Researcher: The target is tRNA threonylcarbamoyladenosine biosynthesis protein TsaE: MNRHLATEADTLALGAALAQGLVPGMVIYLCGQLGAGKTTLARGVLRGLGYAGRVKSPTFALVELYKLSRLYLYHFDFYRFDDPHELRDAGLREYFNPDSVCLVEWPEKAAGLPAADMRILMQVAGTGRRVEIFTETEAGRSCLDRLKH

The starting minibinder is: GPPTLAEAKEAFAEALEAAEDDTEEAHEAVYEAIMRVLDLAESSEQFLEFQRLLSGPDYSGLRFVVLRRARKRGDPEATREARRLLRQ

Modeller: Every structure and every change in binding here is a prediction, not a measurement.

Researcher: Binder L16, in helix 1, rests against target F60. What does L16Y do?

Modeller: It is expected to reduce affinity. The variant has no reliable pose, so I can only infer that tyrosine is too bulky or polar for this spot.

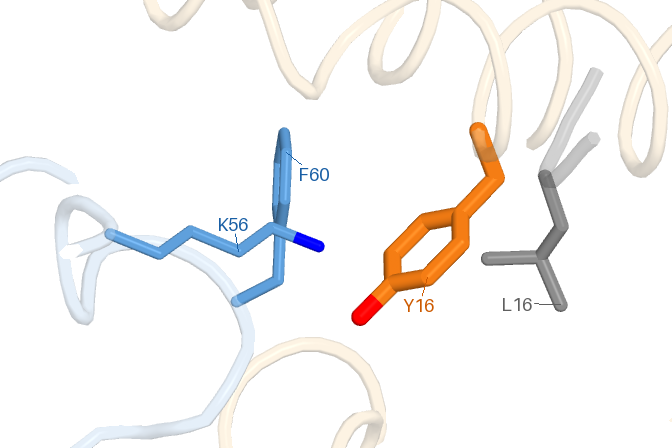
L16Y near target K56 and F60, with the old side chain gray, the new one orange and target residues blue. Throughout, dashed lines are the polar contacts of just the one model drawn; some don't hold up in repeat predictions, and the text doesn't count them.

Researcher: And L62I? Binder L62, in helix 4, touches target F60 and shares a backbone hydrogen bond with it.

Modeller: Affinity is expected to fall, and the binding geometry is uncertain. Isoleucine is just as hydrophobic, but branching next to the backbone may suit this helix less well.

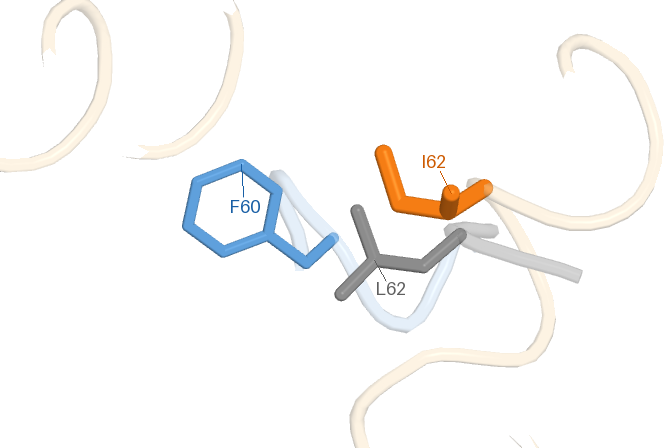
L62I beside target F60.

Researcher: Binder H27, in helix 2, lies against target T59 and F60. How does H27F fare?

Modeller: A large reduction in affinity is expected. No dependable pose emerges, but the site may need histidine's smaller ring or its polar nitrogens.

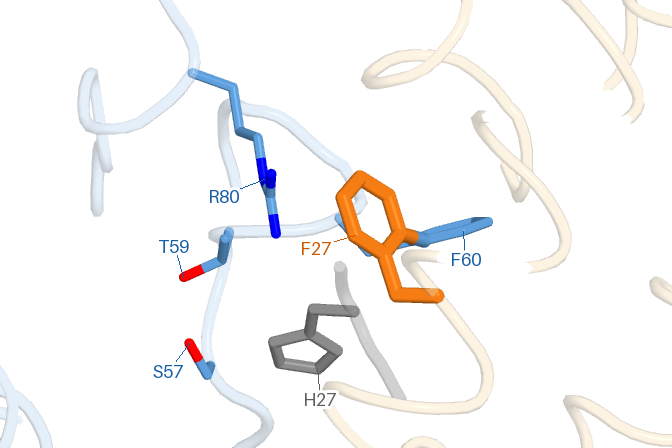
H27F with target S57, T59, F60 and R80.

Researcher: What about Y59H, at a binder loop residue that only grazes target F60?

Modeller: That is expected to reduce affinity, and it leaves the pose unresolved. So light a contact doesn't explain the loss; the tyrosine might help shape the binder's own loop.

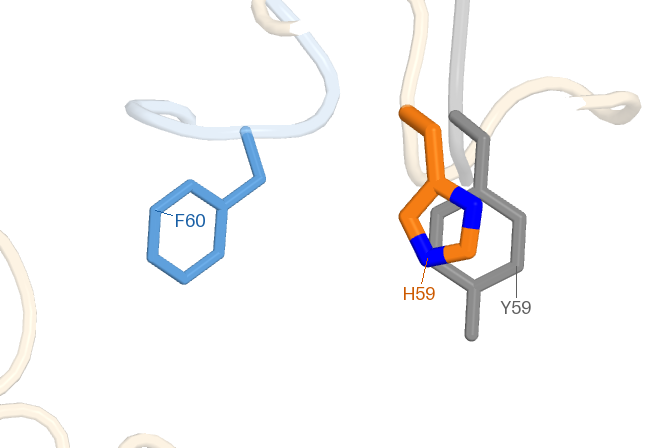
Y59H near target F60.

Researcher: Back at binder H27, against target T59 and F60, what happens with H27Y?

Modeller: Affinity is expected to drop sharply, again without a trustworthy pose. Both larger rings do badly, with or without a hydroxyl, which suggests limited room or a need for histidine's particular polarity.

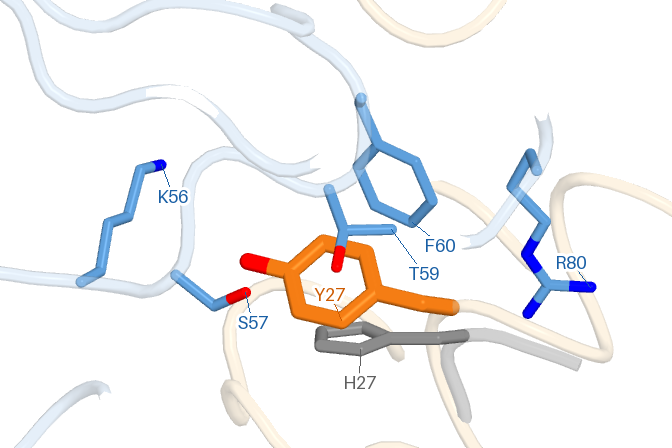
H27Y, laid onto the parent's pose, with target K56, S57, T59, F60 and R80.

Researcher: Binder D22, in a loop, hydrogen-bonds to the backbone of target S57. What of D22I?

Modeller: It is expected to reduce affinity greatly. The pose is uncertain, but isoleucine's side chain cannot form that bond, so a polar anchor is probably lost.

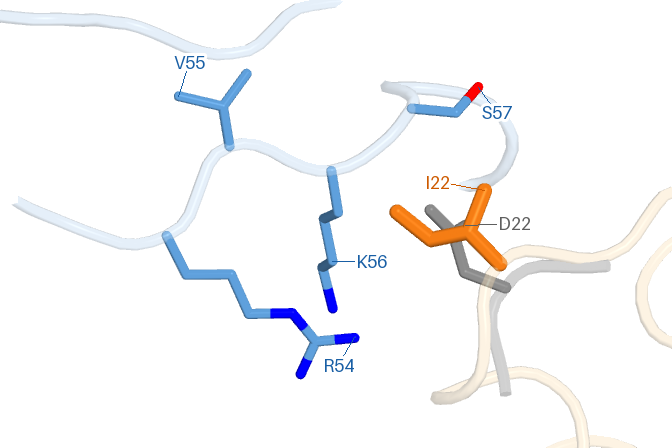
D22I, laid onto the parent's pose, with target R54, V55, K56 and S57.

Researcher: Binder G61, in helix 4, has a backbone hydrogen bond to target F60. What does G61M bring?

Modeller: It is expected to enhance affinity, and this variant becomes the parent. Methionine keeps the bond and packs against target F60, L62, R80 and F81, probably filling space that glycine leaves empty. Elsewhere, binder D22 meets target K56 and binder F64 meets target D89, while binder L86 leaves target A90.

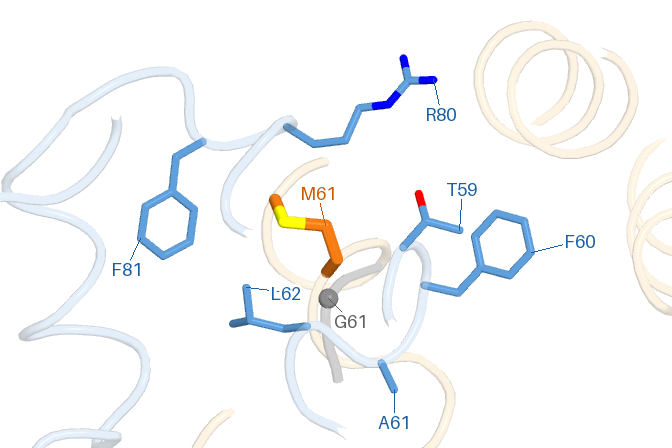
G61M among target T59, F60, A61, L62, R80 and F81.

Researcher: Binder T79, in helix 5, has no lasting contact with the target. Does T79V matter?

Modeller: Affinity is expected to stay about the same, so the parent stands. Valine is equally out of reach. A salt bridge appears between binder D22 and target R43, with no evident benefit.

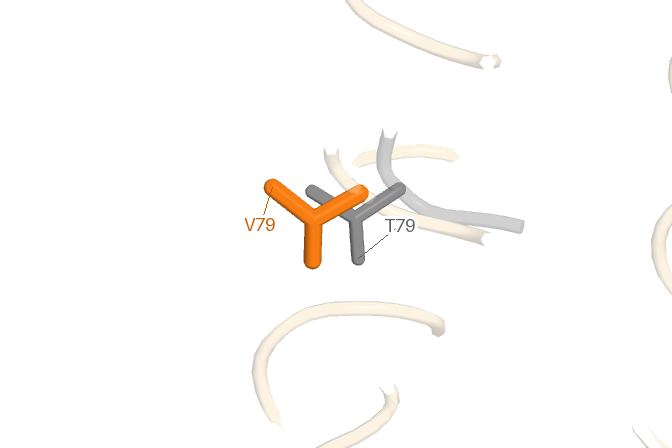
T79V, with no target residue close enough to be drawn.

Researcher: And V30A, where the binder's helix 2 touches target F60?

Modeller: Little change in affinity is expected, and the mutation is not kept. Alanine still reaches that ring, so valine's extra bulk seems dispensable. Binder D58 also comes near the similarly charged target E64.

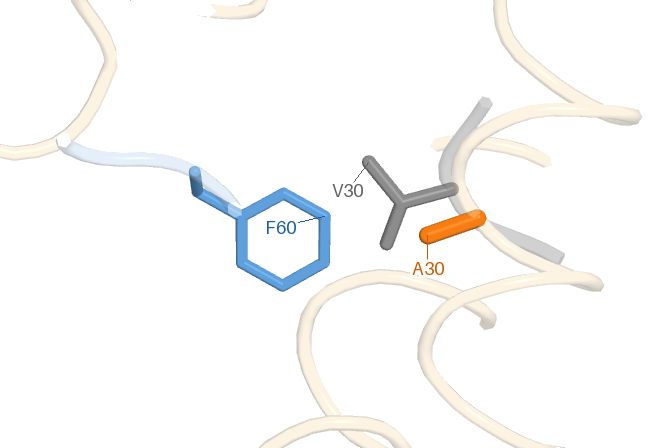
V30A beside target F60.

Researcher: Binder L67, in helix 4, brushes target D89. What comes of L67R?

Modeller: It is expected to leave affinity essentially unchanged, so leucine stays. Arginine forms a salt bridge with target D89, and binder D22 forms one with target R43. Perhaps the new pairings barely repay the cost of drawing charges away from water.

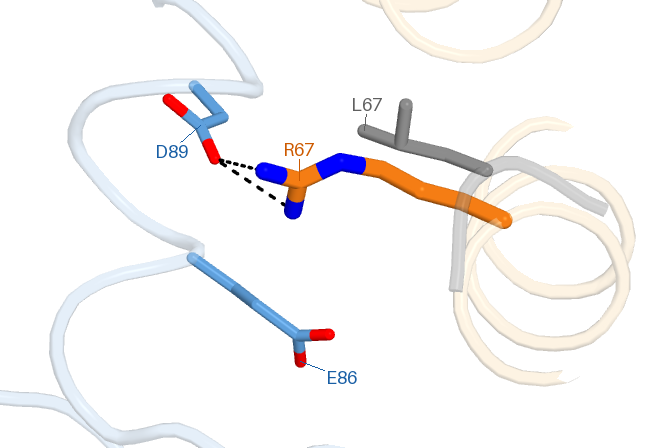
L67R with target E86 and D89.

Researcher: Binder S60, in helix 4, makes a backbone hydrogen bond with target F60. How about S60F?

Modeller: Here affinity is expected to rise, and S60F joins G61M in the parent. The bond survives, and the ring settles against target A61, L62 and A90, although binder F64 loses touch with target L62. Covering this nonpolar patch is the likely gain.

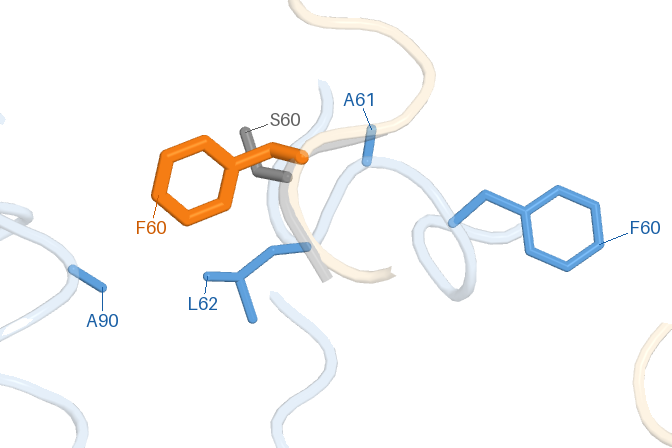
S60F with target F60, A61, L62 and A90.

Researcher: In that same helix, binder F64 now contacts target F81, E86 and D89. What does F64M do?

Modeller: Enhanced affinity is expected, making this the new parent. Methionine keeps target E86 and D89 and trades F81 for A90, while binder L16 loses contact with target F60. A flexible chain may fit better beside the enlarged binder residues 60 and 61, so the benefit could depend on them.

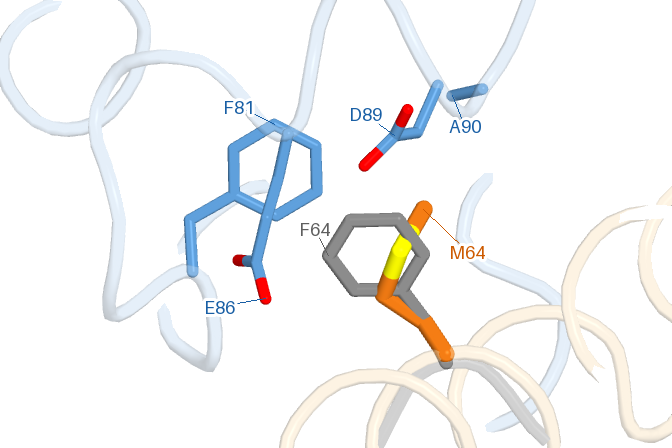
F64M with target F81, E86, D89 and A90.

Researcher: Binder D58, in a loop, shares a backbone hydrogen bond with target A61 and sits near the like charge of target E64. What about D58I?

Modeller: A steep reduction in affinity is expected. The bond remains and the charge repulsion is gone, so the contacts don't account for it. Aspartate may stabilize the turn into helix 4 in a way isoleucine cannot.

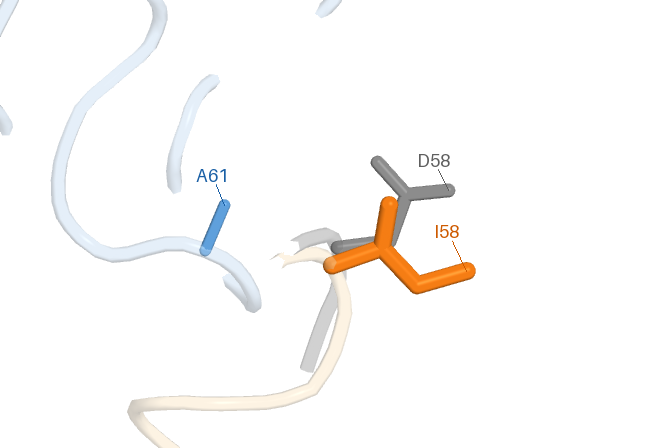
D58I beside target A61.

Researcher: Binder A19, in helix 1, sits against target F60. How does A19E turn out?

Modeller: It is expected to reduce affinity. Glutamate still touches that ring and adds a salt bridge to target K56, but placing a larger, charged group beside a hydrophobic surface probably costs more than the bridge returns.

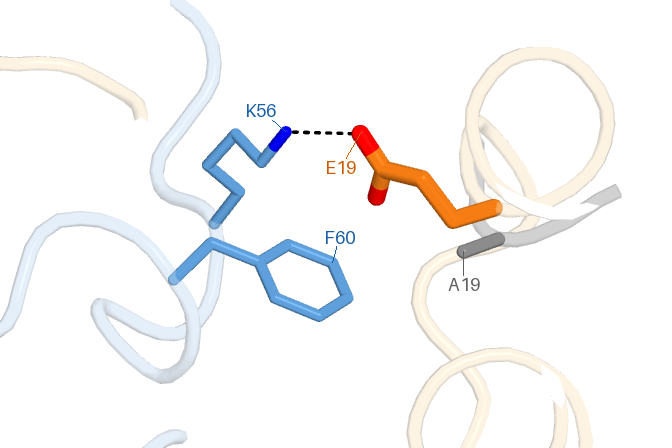
A19E with target K56 and F60.

Researcher: What about L86E? Binder L86, in helix 5, leans on target D89.

Modeller: Affinity is expected to decline. Glutamate hardly reaches target D89, binder R71 loses its salt bridge to that residue, and binder M64 leaves target A90. Binder L16 returns to target F60 and binder D58 moves away from target E64, apparently without compensating. Repulsion between the new acid and target D89 is a plausible cause.

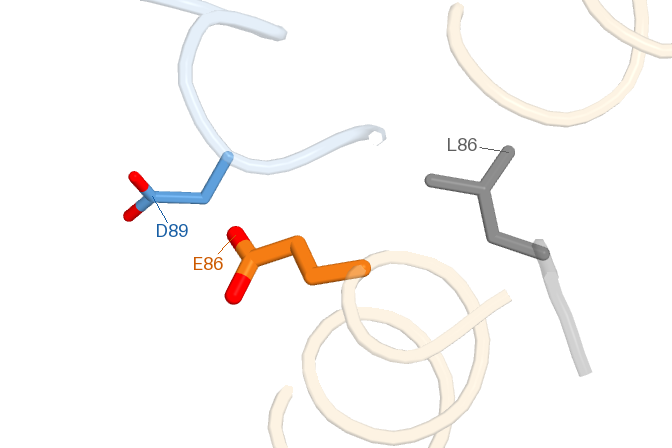
L86E near target D89, with the old binder laid onto the new pose.

Researcher: Binder M61 bonds to the backbone of target F60 and packs against target F60, L62, R80 and F81. What is the effect of M61N?

Modeller: Reduced affinity is expected. Asparagine keeps the backbone bond, still touches target F60 and L62, and adds a hydrogen bond to the backbone of target T59. But it no longer reaches target R80 or F81, and binder M64 loses target A90. Methionine's lead over both glycine and asparagine suggests that this site rewards a long nonpolar chain.

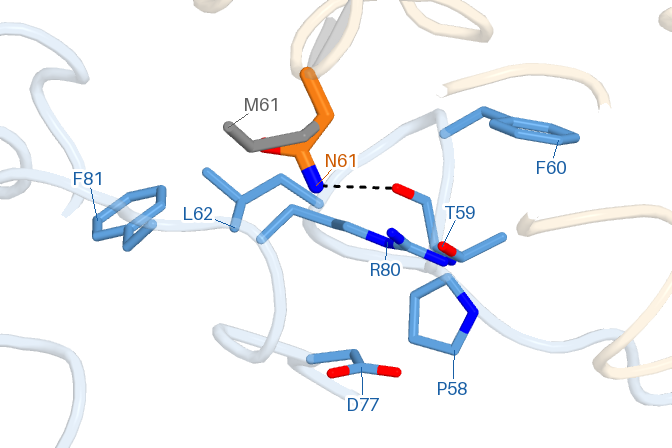
M61N with target T59, F60, L62, R80 and F81.

Researcher: Which design comes out best overall?

Modeller: The one carrying S60F/G61M/F64M, which has a confidently predicted interface and is expected to enhance affinity greatly over the start: GPPTLAEAKEAFAEALEAAEDDTEEAHEAVYEAIMRVLDLAESSEQFLEFQRLLSGPDYFMLRMVVLRRARKRGDPEATREARRLLRQ

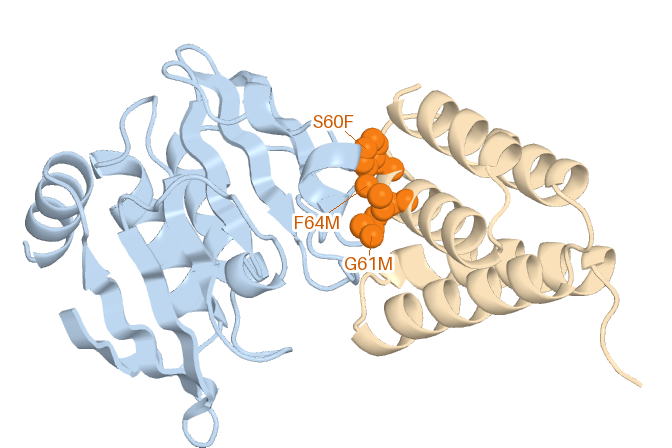
The whole final complex, with the target pale blue, the binder pale orange and side chains that differ from the start as orange spheres.

Researcher: So what does this target want from a binder?

Modeller: The predictions favor enclosing target F60 with binder A19, H27, V30, Y31, M61 and L62, while binder positions 58, 60 and 61 hydrogen-bond to the backbone of target F60 and A61. The gains come from nonpolar side chains in helix 4: an aromatic ring at 60 and flexible methionines at 61 and 64, together covering target L62, F81 and A90. Around this core, binder E20 and E28 pair with target R54 and R80, binder R68 with target E86, and binder R71 and R83 with target D89.

They also favor keeping binder H27 and the loop aspartates D22 and D58, where the replacements are the most costly, along with L16, Y59 and L62. Binder positions 30, 67 and 79 look more forgiving. Avoid larger rings at binder position 27, a short polar chain at 61, and acids at 19 or 86. An added salt bridge or hydrogen bond is not enough by itself to improve predicted affinity.